Mutating a nanobody against a Paenibacillus DUF4183 protein

The target is a DUF4183 domain-containing protein from Paenibacillus.

Target sequence: MGRKRACTIRRVRTIEIRPKVKRYFYITPTNIELTEDGYVISPKQCMNDRGNAAESFCNFGKAGYFNLYINGVMQGGSLYKVNSRRLALTATGQTIYEGTPIILESIGFYLVKKK

Starting nanobody, numbered sequentially like the target: QVQLVESGGGPVEAGGSLRLSCAASGRDLDLLIIAWFRQAPGKEREFLSVLNLFDGRKSIADSVKGRFTMSRDPAKITVYLQMNGLKPEDTAVYYCAAGYPNGNVPSDDLSRYSDWGQGTQVTVSS

The two are predicted to dock like this:
Amino acid sequence: MGRKRACTIRRVRTIEIRPKVKRYFYITPTNIELTEDGYVISPKQCMNDRGNAAESFCNFGKAGYFNLYINGVMQGGSLYKVNSRRLALTATGQTIYEGTPIILESIGFYLVKKK
Amino acid sequence: QVQLVESGGGPVEAGGSLRLSCAASGRDLDLLIIAWFRQAPGKEREFLSVLNLFDGRKSIADSVKGRFTMSRDPAKITVYLQMNGLKPEDTAVYYCAAGYPNGNVPSDDLSRYSDWGQGTQVTVSS
């Protein structure tokens, strides 16, 4: 292990990759039946990280991805779909009981120029 | 929000066949459920079938099972109702309706559907 010491060249720039994360929290107000059909949750039903109703689900596109947690359990990607206005759950055959936390996490990345 | 346009209705002789189309336009089309209903004169709207565009699940009412089939064009947001063995009692205005998945409300409940087409008349002569 050794730290490389660079020559002093003031034209060298560095680029950092930084994450950006948006979270949306939905506490089910009633049971959700996924036995015969799916279910759709809107952003206005969710709280964002600031404790306010969300206006949209942030989608970072190809520069990002989603995680979905139901009662703390990460869901496989084929079990839901997200766009800016809707989170759609598939008919998994289960009931999600009232009071269950559903958390959608949207992760993206951006570049920051240092200097 | 979602606009629906039915087509393919018209007069047909008893025993004949007809294919209705429902073209959807708007936002979030890939998340829709799309259903067919009909309404005969003096009667309430009757549920016929529903298709979930997200997961492909579908169902059809017992009263038309074996005669009516619902399908879609995988390349676009258009659903079809194929009607075979038509009878005079099938005479009605046929509507398509769209909503979003909600497993807490039955598919034949009109409140499941937020957007409706204007309807297409099917008239079956004896």
């Amino acid at each position: 292990m050794g730290r490389k010491r660079a020559c002093t060249i003031r034209r060298v720039r560095t680029i950092e990759i930084r994450p950006k994360v948006k979270r949306y929290f939905y506490i089910t107000p009633t049971n959700i039946e996924l036995t015969e059909d799916g279910y759709v949750i809107s952003p206005k039903q969710c709280m964002n990280d600031r404790g306010n109703a969300a206006e949209s689900f942030c989608n970072f596109g190809k520069a990002g991805y989603f995680n979905l947690y139901i009662n703390g359990v990460m869901q496989g990607g084929s079990l839901y779909k997200v766009n800016s206005r809707r989170l759609a759950l598939t008919a998994t055959g289960q009931t999600i009981y009232e009071g269950t936390p559903i958390i959608l996490e949207s992760i993206g990345f951006y570049l920051v120029k240092k200097k | 929000q979602v606009q629906l346009v039915e087509s393919g209705g018209g007069p047909v002789e008893a025993g004949g066949s007809l294919r209705l189309s429902c073209a959807a336009s708007g936002r979030d089309l890939d998340l829709l459920i799309i259903a067919w209903f009909r309404q005969a004169p003096g009667k309430e709207r009757e549920f016929l079938s529903v298709l979930n565009l997200f997961d492909g699940r579908k169902s059809i009412a017992d009263s038309v099972k074996g005669r009516f089939t619902m399908s879609r064009d995988p390349a676009k947001i258009t659903v079809y109702l194929q009607m075979n063995g038509l009878k005079p009692e099938d005479t009605a205005v046929y509507y398509c309706a769209a909503g979003y998945p909600n497993g807490n409300v039955p598919s034949d409940d009109l409140s499941r559907y937020s957007d409706w087409g204007q309807g297409t008349q099917v008239t079956v002569s004896s």

Every structure and binding outcome here is predicted from computer models of the complex, and none is measured.

1. What happens with N52K and Y100F, given that binder Asn52 hydrogen-bonds to target Asp37 and binder Tyr100 rests against target Val40 and Arg86? Result: The modelled interface improves, and this variant becomes the baseline. Lys52 lies against Asp37 and hydrogen-bonds to the backbone of target Glu36, while Phe100 keeps tyrosine's partners. A positive charge plausibly suits this acidic loop, though neither mutation is tested alone.

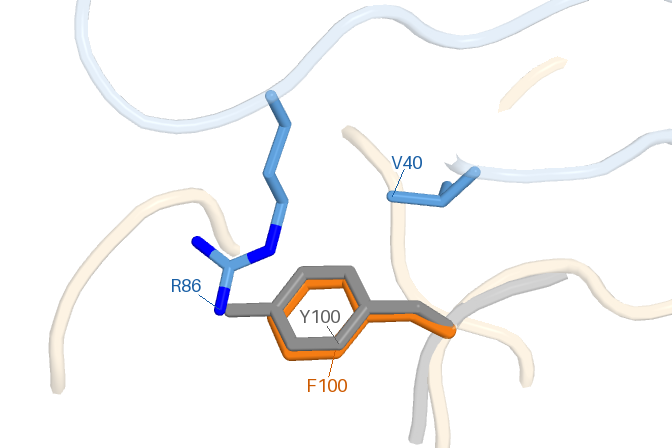
Y100F beside target Val40 and Arg86, with the old side chain gray, the new one orange and target residues blue. Dashes in these pictures mark polar contacts in a single prediction; some don't hold up in repeat predictions, and the text doesn't count them.

2. In the binder's CDR1 loop, Asp28 hydrogen-bonds to target Asn83 and forms salt bridges with Arg85 and Arg86, while Asp30 pairs with target Lys81. In CDR3, Asn102 follows target Asp37, Gly38 and Tyr39. What do D28M, D30T and N102D do? Result: They are predicted to be severely damaging, leaving no reliable binding pose. Likely causes are lost salt bridges and a new negative charge near Asp37.

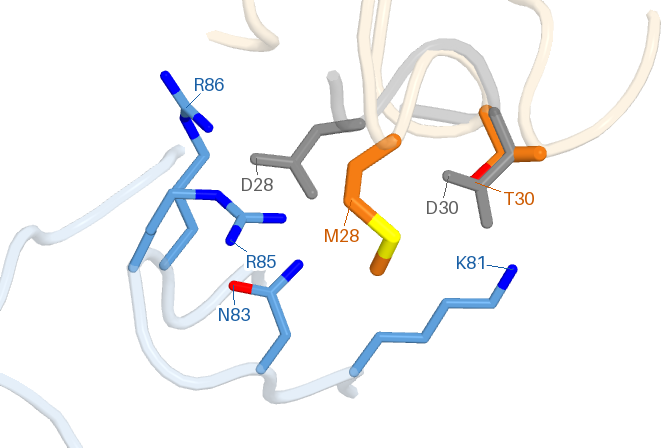
D28M and D30T overlaid on the baseline pose, near target Lys81, Asn83, Arg85 and Arg86.

3. Binder Leu31 touches target Arg86 and Ala88, binder Phe54 covers target Lys81, Ala88, Leu89 and Thr90, and binder Ser107 has no steady partner. How do L31Y, F54L and S107F fare? Result: The combination is predicted to be advantageous and is carried forward. Tyr31 adds contact with target Lys81 and Asn83 and hydrogen-bonds to the backbone of Val82 and Asn83. Leu54 gives up Leu89, and Phe107 settles against target Glu36 and Asp37. Broader packing at positions 31 and 107 may explain the gain.

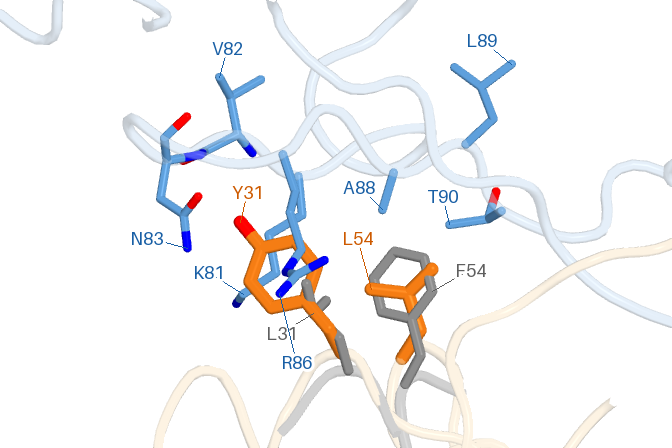
L31Y and F54L among target Lys81, Val82, Asn83, Arg86, Ala88, Leu89 and Thr90.

4. What about F100Y and G103K, where binder Phe100 touches target Arg86 and binder Gly103 bonds backbone to backbone with target Gly38? Result: The modelled interface deteriorates sharply, and the binder cannot be placed with confidence. Since the starting design accommodates Tyr100, suspicion falls on Lys103, which may crowd the close backbone approach that glycine allows.

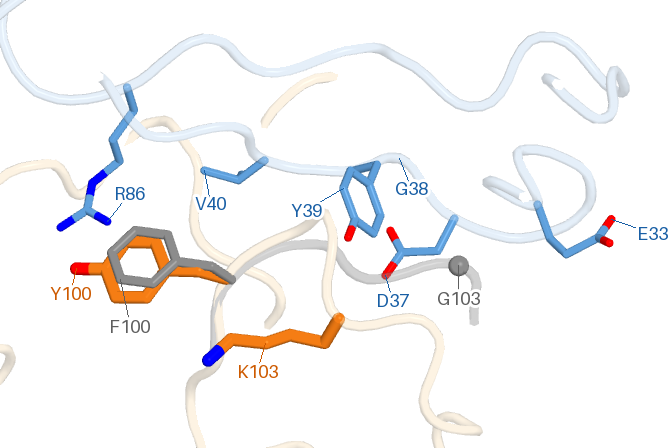
G103K and F100Y overlaid on the baseline pose, near target Gly38, Val40 and Arg86.

5. Binder Tyr31 occupies the target patch around Lys81, Asn83, Arg86 and Ala88, while binder Ile33 only grazes target Asp37. What follows from Y31W and I33Y? Result: The pair is predicted to be highly damaging. Tyr33 hydrogen-bonds to Asp37, but Trp31 lacks tyrosine's bonds to the target backbone, binder Asp30 loses its salt bridge, and binder Lys52 leaves the acidic loop. The larger rings may displace their neighbours.

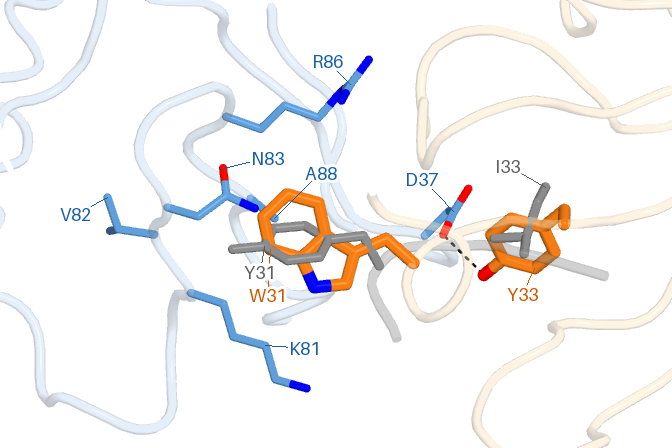
Y31W and I33Y with target Asp37, Lys81, Asn83, Arg86 and Ala88.

6. How does the baseline respond to D28E and G103K, with binder Asp28 holding target Asn83, Arg85 and Arg86, and binder Gly103 bonded to target Gly38? Result: The modelled interface deteriorates greatly, and no convincing pose emerges. Lys103 is again suspect, although glutamate, despite keeping the charge, may be too long for aspartate's site.

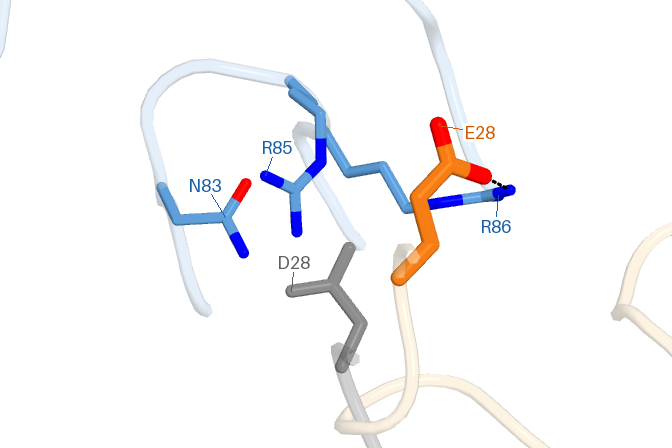
D28E beside target Asn83, Arg85 and Arg86.

7. Binder Lys52 meets target Glu36 and Asp37, and binder Asn102 runs along target Asp37 to Tyr39. What is the effect of K52R and N102H? Result: The variant is predicted to be strongly damaging. Arg52 and His102 reproduce the earlier interactions, so the contacts do not explain the drop.

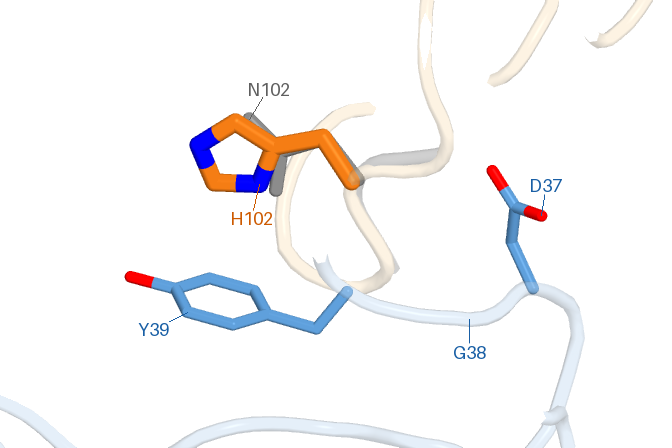
N102H beside target Asp37, Gly38 and Tyr39.

8. Binder Asp30 pairs with target Lys81, binder Arg57 hydrogen-bonds to the backbone of target Ala91, and binder Phe107 leans on target Glu36 and Asp37. What comes of D30N, R57K and F107L? Result: The modelled interface deteriorates markedly. Neutral Asn30 has no stable contact, Lys57 only brushes Ala91, and Leu107 scarcely reaches Asp37. These losses probably add up, however conservative each swap looks.

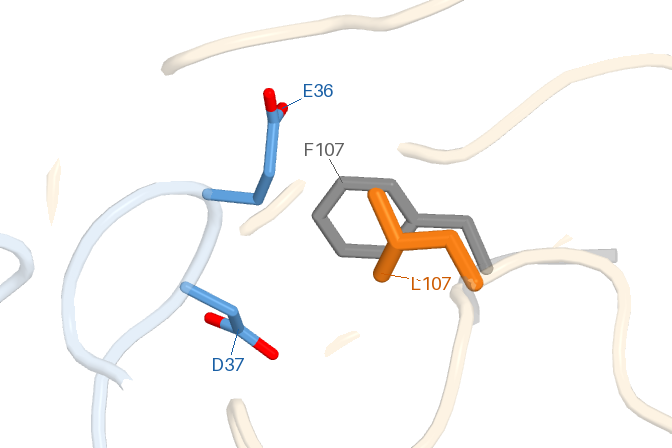
F107L beside target Glu36 and Asp37.

9. What should we expect of D30L, L54T and R112T? Binder Asp30 and Arg112 form salt bridges with target Lys81 and Asp37 respectively, and binder Leu54 sits against target Lys81, Ala88 and Thr90. Result: The mutations are predicted to be very damaging, with no dependable pose. The replacements cannot form salt bridges, and threonine presumably offers less nonpolar packing than leucine.

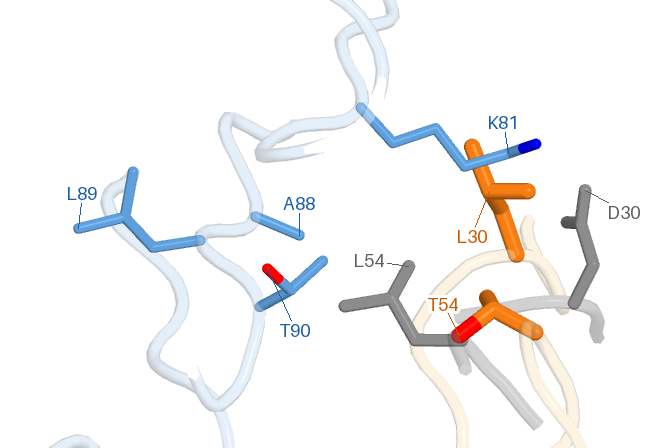
L54T and D30L overlaid on the baseline pose, near target Lys81, Ala88, Leu89 and Thr90.

10. With binder Asp30 facing target Lys81 and binder Lys52 facing target Glu36 and Asp37, where do D30Q and K52E lead? Result: The modelled interface deteriorates severely, and the binder's placement becomes uncertain. Gln30 lacks the charge that complements Lys81, and the acidic loop probably repels Glu52.

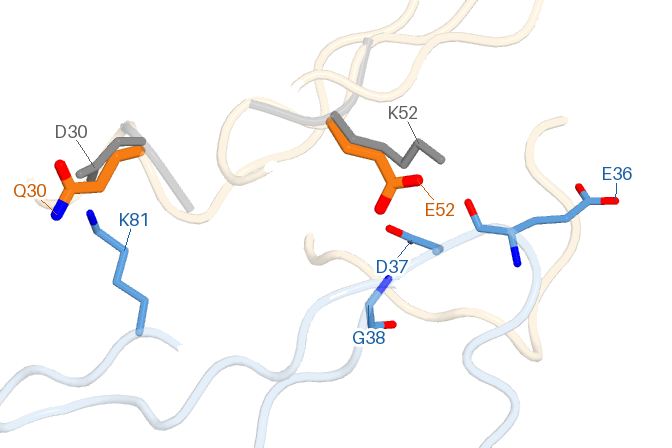
D30Q and K52E overlaid on the baseline pose, near target Glu36, Asp37, Gly38 and Lys81.

11. Binder Tyr31 lies across the target patch bordered by Lys81 and Arg86, and binder Asn104 hydrogen-bonds to the backbone of target Asn31 and Glu33. How do Y31K and N104R turn out? Result: They are predicted to be heavily damaging and yield no trustworthy pose. Lys31 would put positive charge among basic residues, and Arg104 may be too long to copy asparagine's bonds.

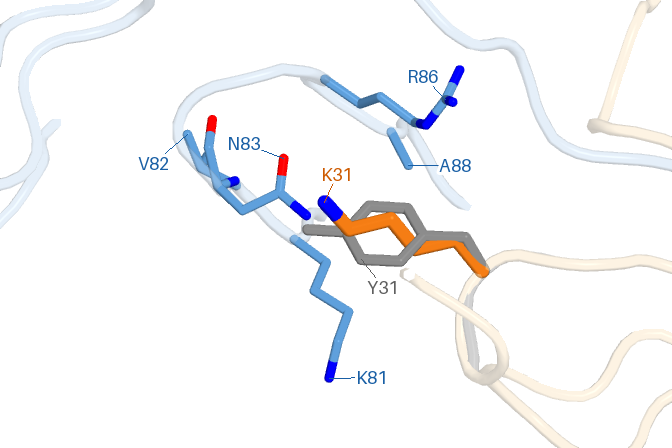
Y31K overlaid on the baseline pose, near target Lys81, Asn83, Arg86 and Ala88.

12. What do I33L, F100D and G103A bring, when binder Ile33 skims target Asp37, binder Phe100 meets target Arg86, and binder Gly103 bonds to target Gly38? Result: The modelled interface deteriorates steeply, without a clear pose. Aspartate could in principle pair with Arg86, but it sacrifices the ring's packing, and even a methyl group may crowd position 103.

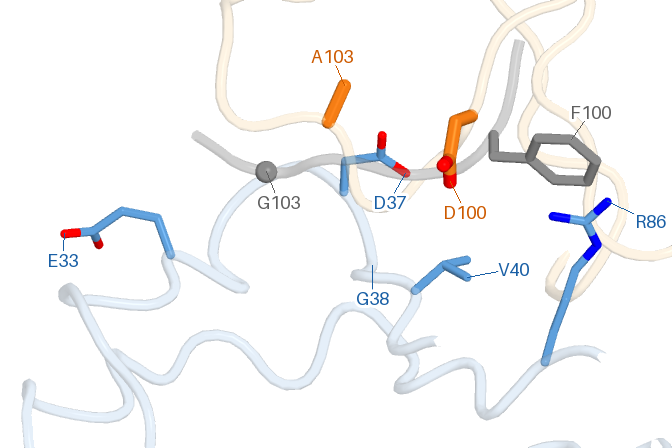
G103A and F100D overlaid on the baseline pose, near target Gly38, Val40 and Arg86.

13. Binder Asp30 bridges to target Lys81, while binder Asn102 uses its backbone to bond with target Asp37 and Gly38 and also touches Tyr39. What about D30E and N102F? Result: This variant is predicted to be severely damaging, and its pose is unresolved. The longer acid may misalign the salt bridge, or the bulky ring may disturb the backbone pairing.

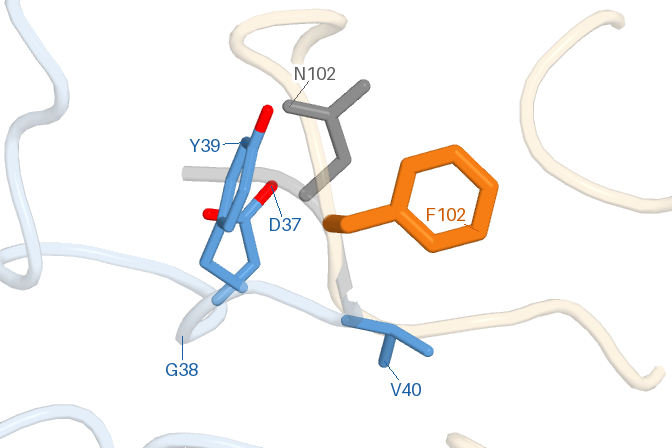
N102F beside target Asp37, Gly38, Tyr39 and Val40.

14. Binder Tyr31 contacts target Lys81, Asn83, Arg86 and Ala88 and hydrogen-bonds to the target backbone, whereas binder Gly99 has no lasting contact. How do Y31F and G99A fare? Result: The modelled interface improves, and both mutations join the baseline. Phe31 loses the hydrogen bonds but keeps the packing and extends it to target Val82. Ala99 still has no steady partner, and binder Lys52 stops resting on target Asp37. The ring seems to matter more than the hydroxyl, though alanine may also help by stiffening CDR3.

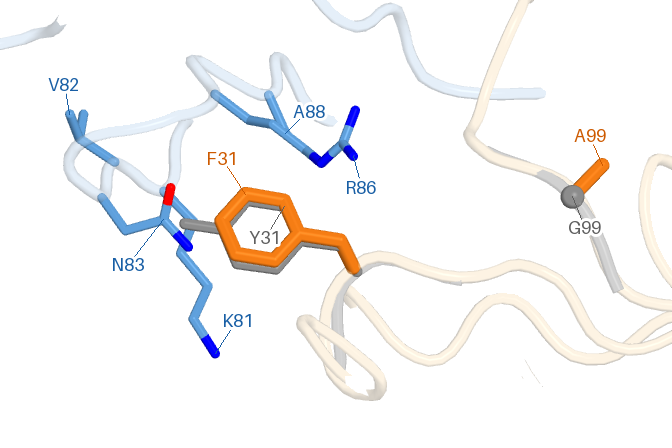
Y31F and G99A with target Lys81, Val82, Asn83, Arg86 and Ala88.

15. What follows from F31S and D55Q, now that binder Phe31 covers the patch around target Val82 and binder Asp55 lightly touches target Thr90 and Ala91? Result: The pair is predicted to be highly damaging, with no credible pose. Losing the ring is the likelier cause, because serine is too small to cover that surface.

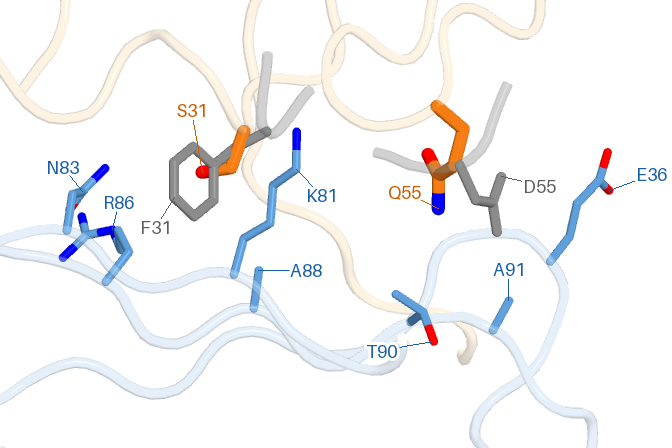
F31S and D55Q with target Lys81, Asn83, Arg86, Ala88, Thr90 and Ala91.

16. Binder Asp55 grazes target Thr90 and Ala91, binder Phe100 lies on target Val40 and Arg86, and binder Gly103 pairs with target Gly38. What do D55E, F100K and G103R do? Result: The modelled interface deteriorates drastically, leaving the binder without a reliable position. Arg86 may repel Lys100, and Arg103 probably obstructs the backbone pairing.

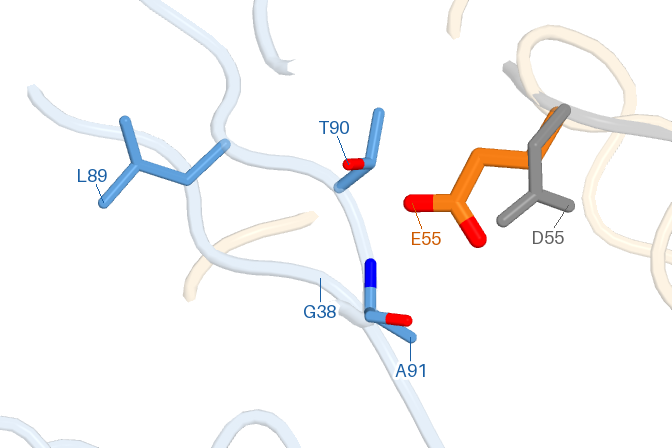
D55E overlaid on the baseline pose, near target Gly38, Leu89, Thr90 and Ala91.

17. Binder Phe31 and Leu54 both touch target Lys81 and Ala88, with Leu54 also reaching target Thr90. What is the effect of F31L and L54R? Result: They are predicted to be strongly damaging, and no pose is well supported. Leu31 works in earlier baselines, if with narrower contact, so placing Arg54 beside the positive Lys81 is the more probable culprit.

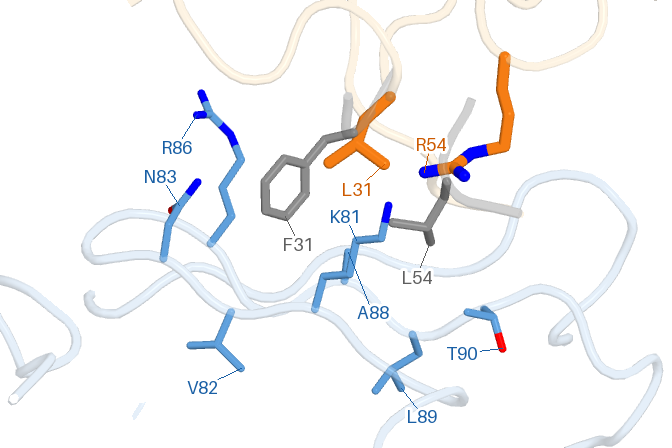
F31L and L54R among target Lys81, Val82, Asn83, Arg86, Ala88 and Thr90.

The best design overall is variant 14, whose confidently modelled interface is far better than the starting one. Relative to the start, it carries L31F, N52K, F54L, G99A, Y100F and S107F.

Final sequence: QVQLVESGGGPVEAGGSLRLSCAASGRDLDFLIIAWFRQAPGKEREFLSVLKLLDGRKSIADSVKGRFTMSRDPAKITVYLQMNGLKPEDTAVYYCAAAFPNGNVPFDDLSRYSDWGQGTQVTVSS

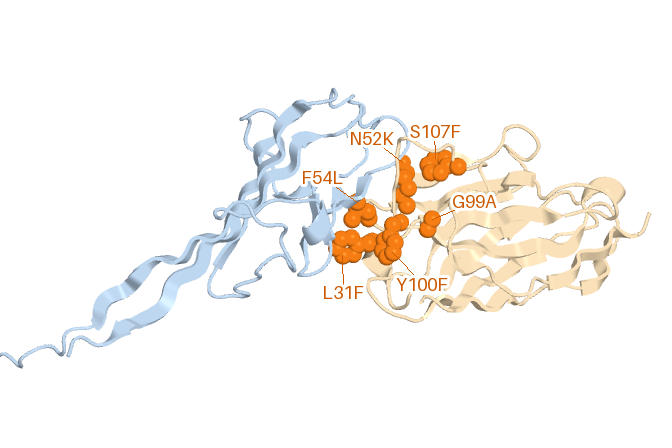
The final complex, with the target pale blue, the binder pale orange and side chains that differ from the start as orange spheres.

What does this target want from a binder? The predictions favor complementary charges on its basic and acidic patches: binder Asp28 and Asp30 against target Arg85, Arg86 and Lys81, and binder Lys52 and Arg112 against target Glu36 and Asp37. They favor nonpolar packing from binder Phe31, Leu54, Phe100 and Phe107. They also favor keeping the binder's Pro101, Asn102 and Gly103, whose backbone pairs with target Gly38 and Val40, along with binder Asn104 and Arg57, which hydrogen-bond to the target backbone.

The models argue against removing salt bridges, introducing like charges at either patch, adding a side chain at binder position 103, or adding bulk at 102. Even swaps that keep the charge appear in poor variants. Because every variant combines mutations, these preferences for single positions remain inferences.